The target is a DUF3577 domain-containing protein from Pseudomonadota.

Target sequence: MSESKFYDLHVTGLGYLNRVRLVKPRKGDEFLACSISALRGEWSADGSIKPDYTRFDVRVYGQEAIKAIEMLKPHGDEKRKIMIQFKLGDVYPEVFSYEKDTQYHKKGDTGVMIKGRLLKIAKAWVDGSPVMLPTLASDEEALAAAGGE

Starting binder sequence: MELSDKEILKIFYRVAVARAAAEEGRDPASFTPEEAKAAFDETDEEIDREFIEEYGDPEELNAFWR

This is the structural model for those sequences.
Amino acid sequence: MSESKFYDLHVTGLGYLNRVRLVKPRKGDEFLACSISALRGEWSADGSIKPDYTRFDVRVYGQEAIKAIEMLKPHGDEKRKIMIQFKLGDVYPEVFSYEKDTQYHKKGDTGVMIKGRLLKIAKAWVDGSPVMLPTLASDEEALAAAGGE
Amino acid sequence: MELSDKEILKIFYRVAVARAAAEEGRDPASFTPEEAKAAFDETDEEIDREFIEEYGDPEELNAFWR
């Protein structure tokens, strides 16, 4: 069978989903992208450990992940809080130079963006309420199409 | 070690309270349920604002994709 093969460099975690958007590169087809602020480190029940975050900007990869992100995007456009349990693939750092002064860095300073692919959203919450994520060729898709008439 | 939806939601609440408590110089145990809910509701906006401060607006962010 002719299928893509990967080395399965995966990162899984919990985080906040933001910046779902369509990217139009100079070459190639447009694609969905999103940003994830992933919780990093230890937490405690009493809240004594301040959380850290690792930020990613990723391309949404595969039909199942695309459908999940498309369902979540309207909630984010309405400024609702989206939390996810995610799986990323093939993450890598990209070094860049800042193009502008800000209160946190100067033009020409070096920054790092961690890029990769969003492979799966296993669970999602909108404003603290769990949501059902679509699956490929599901009855939900058939029902939604029928209801749209 | 699969956590339930309810257990994960509790983690997000506790993380939000820990962040807010540190910013306010308060004991996390002093947060009422109403204050914990407010911290939970506000955390995403704060995290997204920090993202913008570090990486710029969406067009600048899109420049990282070829």

All structures and binding outcomes here are computed, not measured.

Problem: Binder L3 hydrogen-bonds through its backbone to target K123, I8 rests on target L14 and W125, and D48 touches target N18 and pairs with target R19. What do L3->D, I8->L and D48->W together do to affinity?

Solution: Predicted affinity decreases, so the starting design remains the current lead. The mutant has no reliable pose, and no single mutation can be blamed.

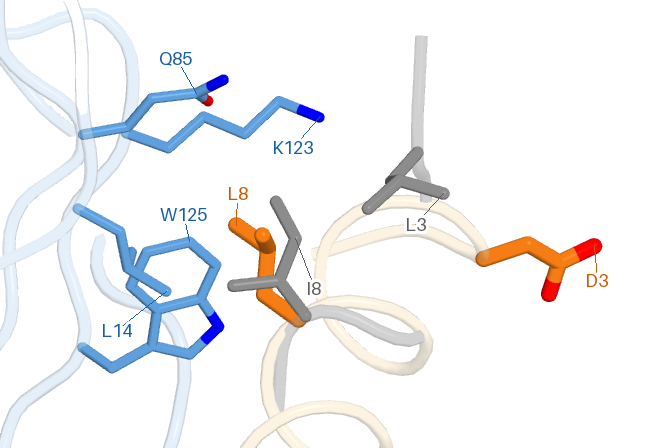
I8->L and L3->D near target L14, Q85, K123 and W125, with old side chains gray, new ones orange and target residues blue. Here and below, any dashes link polar atoms that lie close in one sampled model; some don't hold up in repeat predictions, and the text doesn't count them.

Problem: Binder F51, in helix 2, lies against target R19, S35, R55 and M113. How does F51->N alter the interaction?

Solution: The modelled interaction is about the same, and F51 stays. The mutant cannot be placed with confidence, so this is weak evidence that the ring is dispensable.

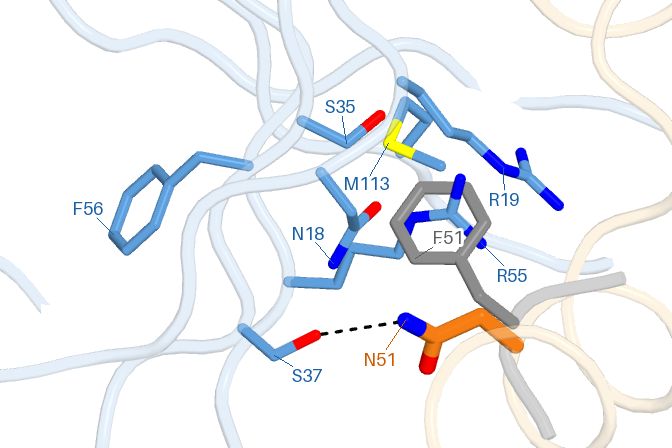
F51->N near target R19, S35, R55 and M113.

Problem: Binder R19 and A22 touch target P51 and K50 respectively, while D48 forms a salt bridge with target R19. Are R19->Q, A22->L and D48->N tolerated together?

Solution: No, predicted affinity falls, and they are dropped. Neutralising D48 may contribute, but the pose is uncertain and the mutations are not separated.

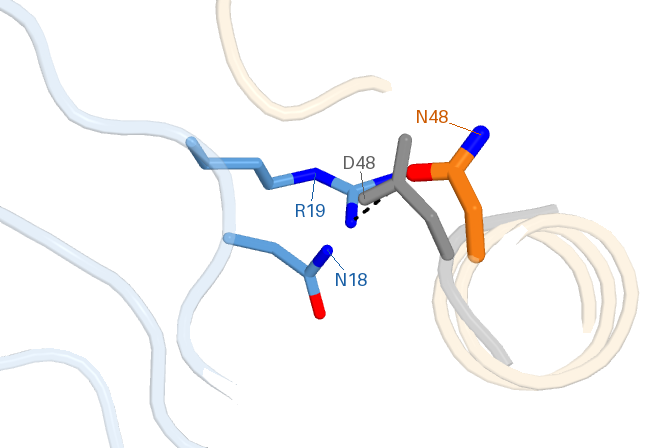
D48->N near target N18 and R19.

Problem: Binder E53, in helix 2, touches and hydrogen-bonds to target Y104. Does E53->A compromise binding?

Solution: No, predicted binding improves, and this mutant becomes the current lead. A53 nestles against target Q103 and Y104 and makes a backbone hydrogen bond to T102, while binder E54 gains a bond to target H105. The small side chain probably lets this target loop settle closer.

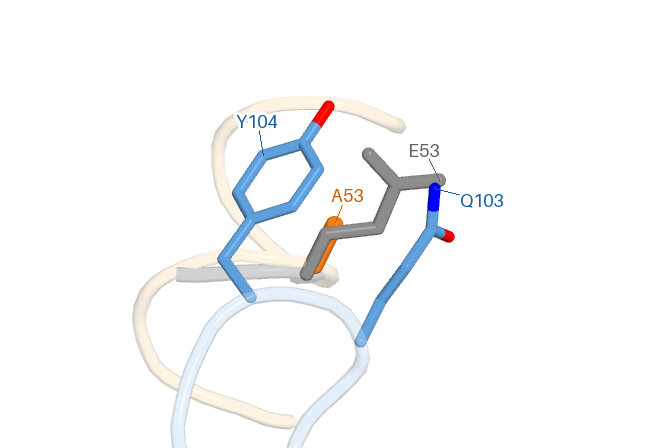
E53->A near target Q103 and Y104.

Problem: Binder R14, in helix 1, leans on target W43 and A45. How would you characterise the impact of R14->K on the bound state?

Solution: The modelled bound state is essentially unaltered, so R14 stays. Lysine keeps both contacts and bonds to the backbone of target A45. Either long, positive side chain seems to serve.

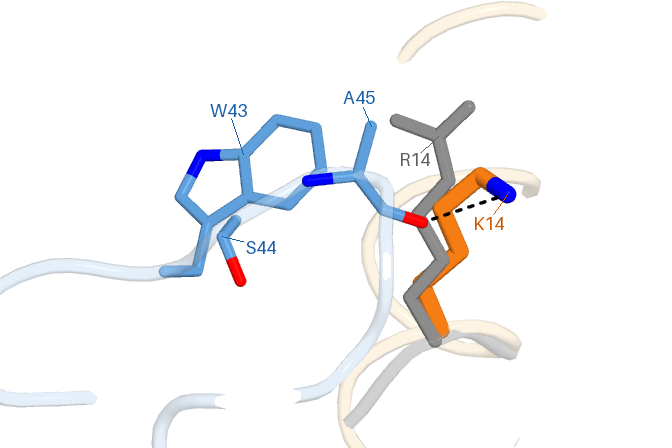
R14->K near target W43, S44 and A45.

Problem: Binder D44, in helix 2, touches target Y16 and K81. Is D44->Y bad news for binding?

Solution: No, predicted binding rises sharply, and the mutation joins the current lead. Y44 fits among target Y16, N18, K81 and I82, hydrogen-bonding to N18 and the backbone of L17 and I82. Its ring likely fills space that aspartate leaves empty, carrying a hydroxyl to polar partners.

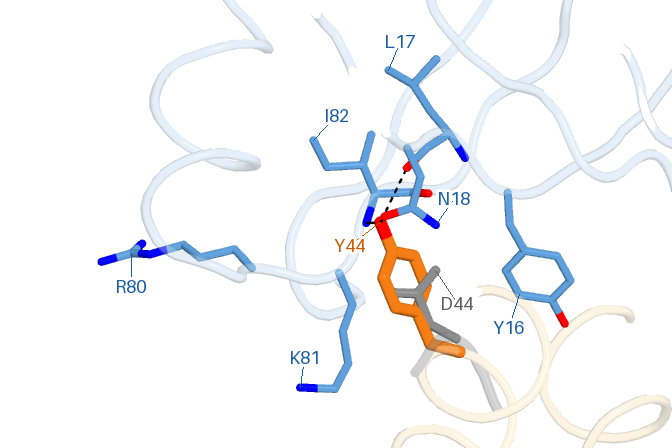
D44->Y near target Y16, L17, N18, K81 and I82.

Problem: Binder R19 only grazes target P51 and Y53. What does R19->I do to affinity?

Solution: There is no discernible predicted effect, and the current lead stands. Isoleucine settles on target K50 and P51, apparently too modest a gain to matter alone.

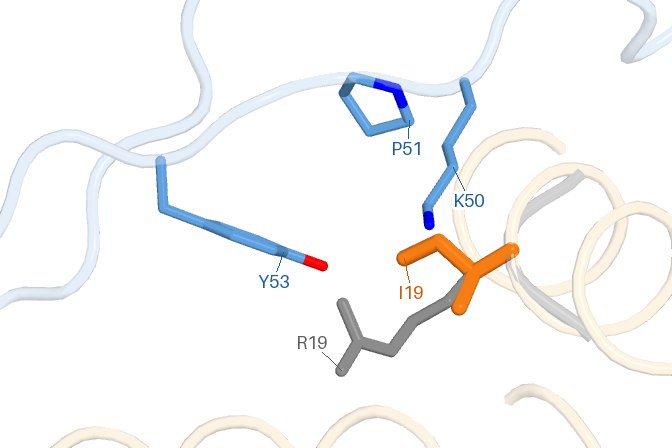
Binder R19->I near target K50, P51 and Y53.

Problem: Binder I47, within helix 2, sits on target Y16 and Y53. How does I47->P alter the interaction?

Solution: The predicted interaction is greatly diminished, and proline is rejected. It touches the same tyrosines, but binder Y44 loses contact with target Y16. Proline lacks the backbone NH a helix needs, and probably distorts the segment carrying Y44.

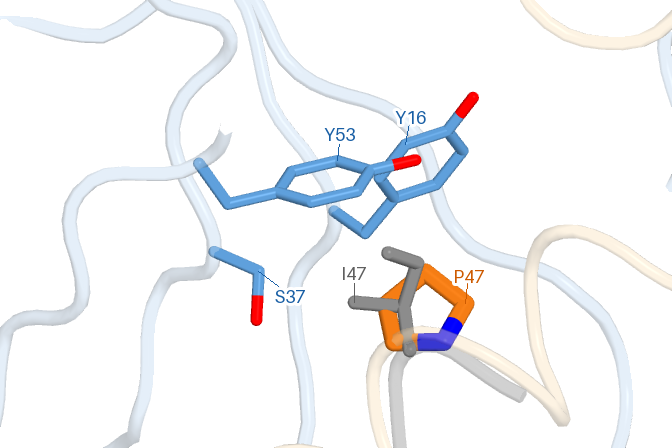
I47->P near target Y16, S37 and Y53.

Problem: With binder I47 still on target Y16 and Y53, is I47->Y tolerated?

Solution: Yes, predicted affinity is about unchanged, and I47 is retained. Tyrosine keeps both contacts and reaches target S37, suggesting that extra bulk fits but earns little.

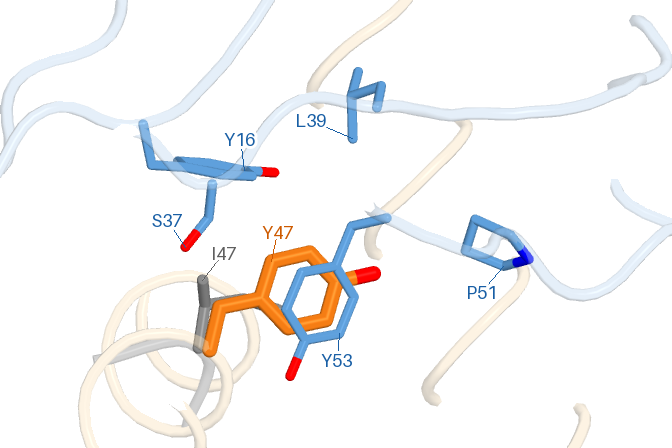
I47->Y near target Y16, S37 and Y53.

Problem: Binder D48 touches target N18 and pairs with target R19. Does D48->E compromise binding relative to the current lead?

Solution: Yes, predicted binding weakens, so D48 stays. Glutamate preserves both contacts, but binder Y44 no longer rests on target N18. The extra methylene may disturb that neighbouring fit, so charge alone seems insufficient.

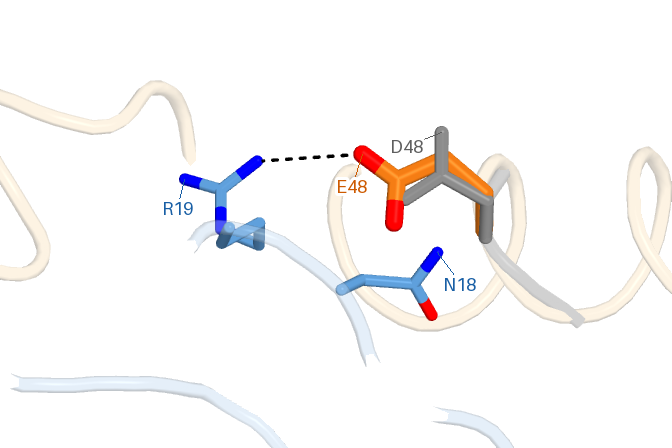
D48->E near target N18 and R19.

Problem: Binder L61, in helix 3, lies on target R21 and D57. What is the impact of L61->N on the bound state?

Solution: Its predicted stability is much the same, and L61 is kept. Asparagine merely brushes target E99. Binder E59 and F64 pick up target R21 and D57 respectively, which may compensate.

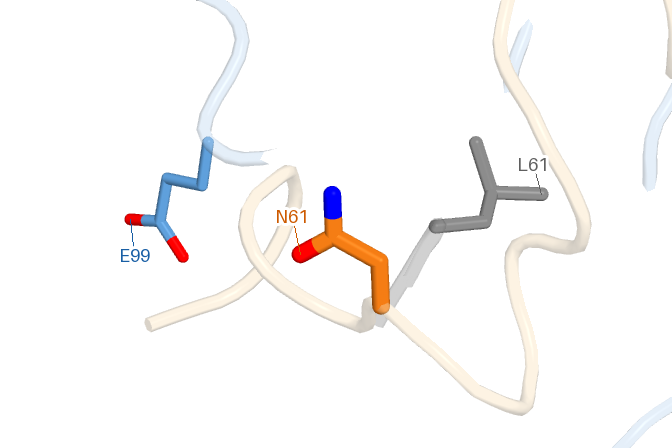
L61->N near target E99, with the old binder overlaid on the new pose.

Problem: Binder I8 touches target L14, K123 and W125, Y44 occupies the site between target Y16 and I82, and L61 meets target R21 and D57. Are I8->L, Y44->L and L61->I together bad news for binding?

Solution: Yes, predicted binding suffers badly, and all are discarded. L8 keeps its contacts and I61 makes only glancing ones, while L44 touches just target K79. Losing the tyrosine's hydrogen bonds is a plausible cause, though it is not isolated.

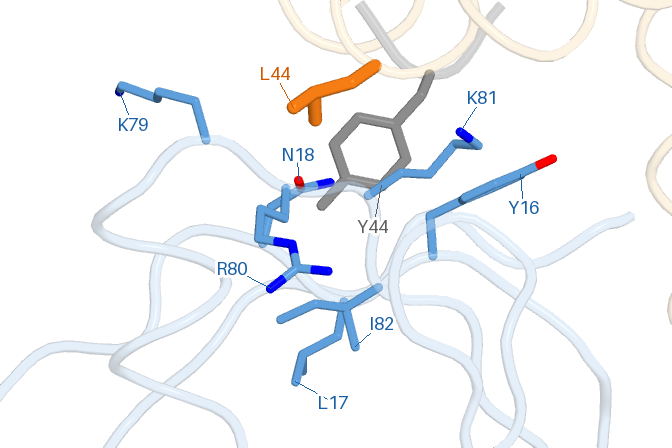
Y44->L near target Y16, N18, K79, K81 and I82.

Problem: Binder D5 pairs with target K123 and touches W125 and P130, while Y44 bonds to target L17, N18 and I82. What do D5->T and Y44->V together do to affinity?

Solution: Predicted affinity decreases, and the current lead holds. T5 keeps its other contacts but loses the salt bridge, which binder E2 takes over. V44 touches target Y16 and K81 without hydrogen bonds. Either mutation could contribute.

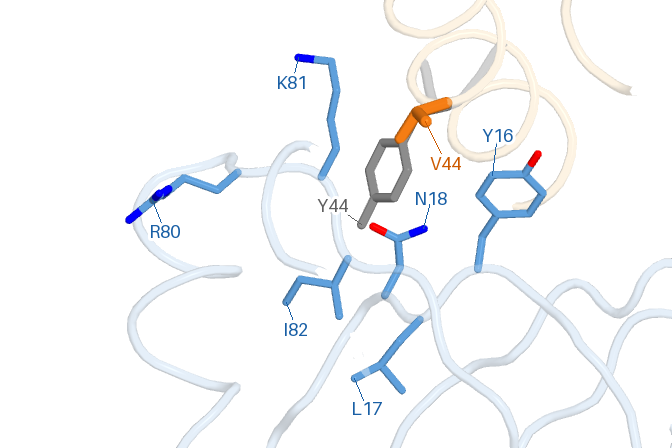
Y44->V near target Y16, L17, N18, K81 and I82.

Problem: Binder L3, in the N-terminal loop, now hardly reaches target K123. How does L3->E alter the interaction?

Solution: It leaves the modelled interaction about the same and is not adopted. Glutamate finds no lasting partner, as might be expected outside the interface.

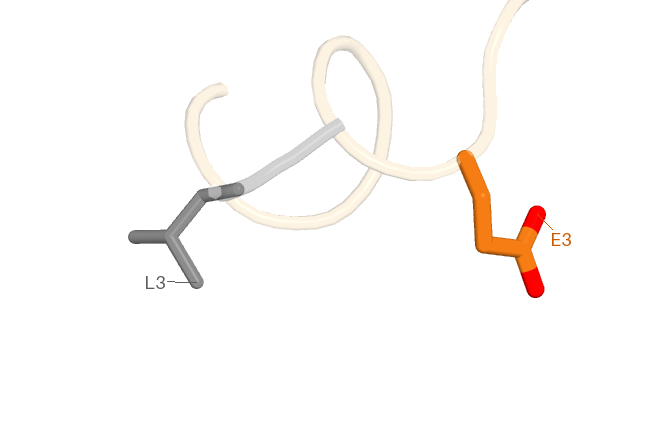
L3->E with the old binder overlaid on the new pose and no target residue close enough to draw.

Problem: Binder P58, in helix 3, only skims target R19 and R21. Is P58->E tolerated?

Solution: Yes, predicted affinity even improves, making this the current lead. E58 lies against target R21. A negative charge probably suits the nearby arginines, although no salt bridge appears.

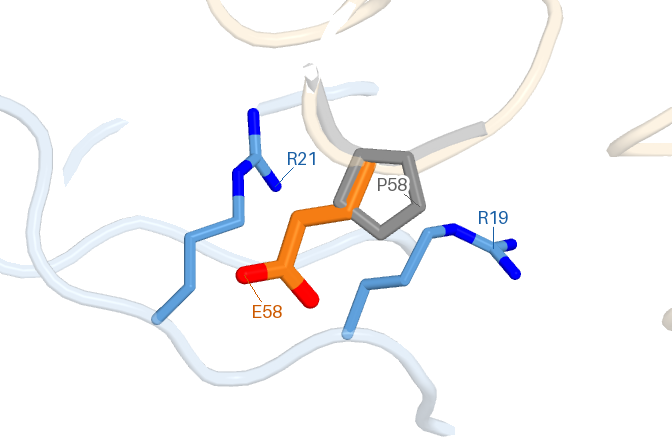
P58->E near target R19 and R21.

Problem: Binder V15 touches target L39 and P51, and binder R19 also meets P51. F64 rests on target F96 and M113, with a backbone bond to K115. Do V15->A, R19->I and F64->R together compromise binding?

Solution: No, predicted binding improves, and all enter the current lead. A15 keeps target L39, I19 covers target K50, P51 and Y53, and R64 retains target F96 and K115. R19->I was neutral alone earlier, so the gain may involve the other mutations, but the contacts do not settle it.

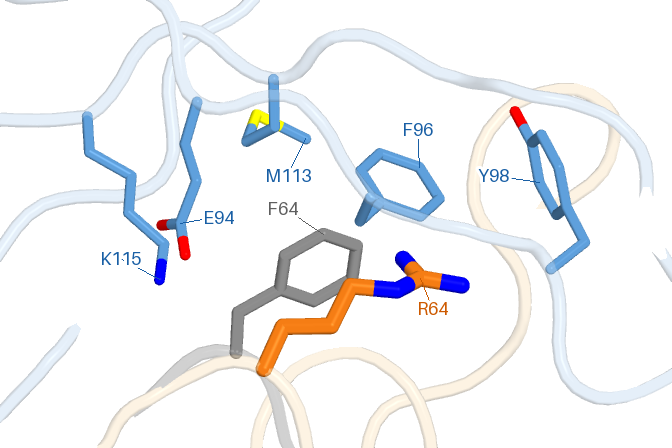
F64->R near target E94, F96, M113 and K115.

Problem: Binder E54 hydrogen-bonds to target H105 and, through its backbone, to Y98. What is the impact of E54->K on the bound state?

Solution: The modelled bound state is about as stable, and E54 stays. Lysine keeps the Y98 bond and touches target Y104, but brings like charge near target R55. A new salt bridge from binder E50 to that arginine may offset this.

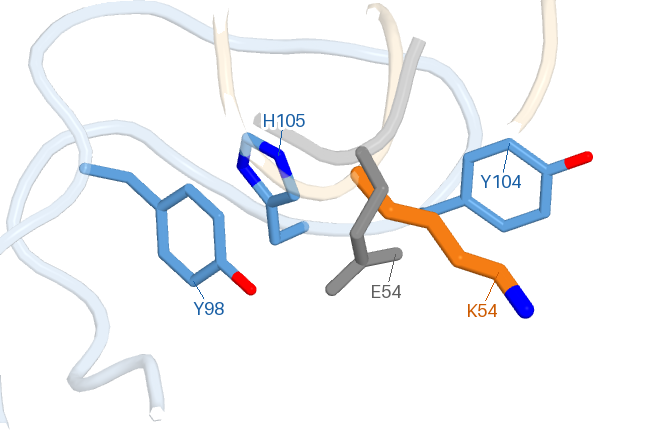
E54->K near target Y98, Y104 and H105.

Problem: In binder helix 2, F40 touches target M83, and I47 sits on target Y16 and Y53. Are F40->N and I47->A together bad news for binding?

Solution: No, predicted binding rises, and both join the current lead. N40 hydrogen-bonds to target Y16, and A47 keeps both tyrosines. Binder T43 and E45 gain contact with target Y16 and K81 respectively. Smaller side chains may let the helix seat better, though neither mutation can claim the credit alone.

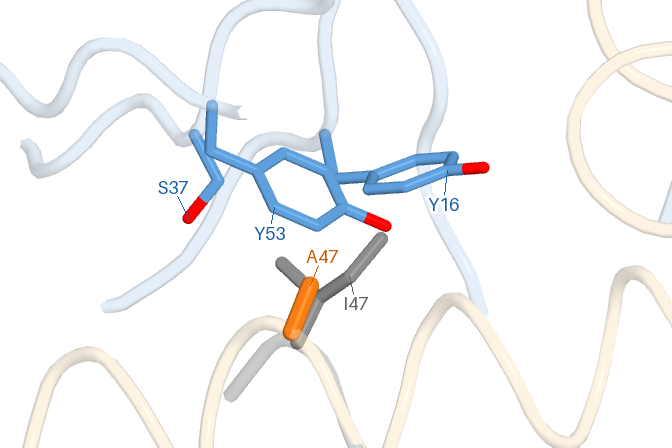
I47->A near target Y16, S37 and Y53.

Problem: Binder E54 bonds to target Y98 and H105, Y55 lies on target R55, F96, V112 and M113, and R66 barely reaches target P25, R26 and K27. What do E54->K, Y55->K and R66->H together do to affinity?

Solution: No effect on predicted affinity is discernible, so none is kept. K54 again approaches target R55. K55 loses target F96 but still bonds to the V112 backbone, and H66 bonds to target E94. Gains and losses may cancel.

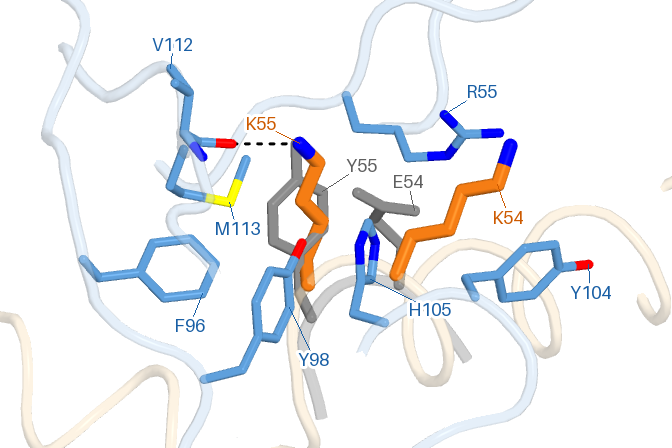
Y55->K and E54->K near target R55, F96, Y98, H105 and V112.

The best design overall carries V15->A, R19->I, F40->N, D44->Y, I47->A, E53->A, P58->E and F64->R. It has a confidently modelled interface and is predicted to bind far better than the start.

Final binder sequence: MELSDKEILKIFYRAAVAIAAAEEGRDPASFTPEEAKAANDETYEEADREFIAEYGDEEELNARWR

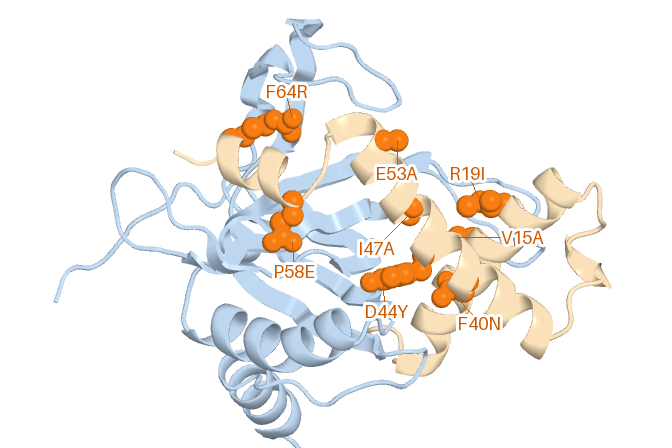
The final complex, with the target pale blue, the binder pale orange and side chains that differ from the start as orange spheres.

The predictions favor tyrosine at binder position 44 most clearly, with its ring against target Y16 and K81 and hydrogen bonds to target L17, N18 and I82. They also favor a short acid at 48 facing target R19, alanine at 53 beside the target's T102 to Y104 loop, and glutamate at 58 near target R21. Asparagine at 40 with alanine at 47 is supported only as a pair, and A15, I19 and R64 only as a group.

Binder I8 and F12 provide hydrophobic cover for target L14 and W125, and W65 lies against target V23, F31 and R59, though none of these is tested alone. Binder positions 3, 14, 54 and 61 accept the single mutations tried. The predictions argue against proline at 47 and a longer acid at 48, and, with less certainty, against trading Y44 for an aliphatic side chain.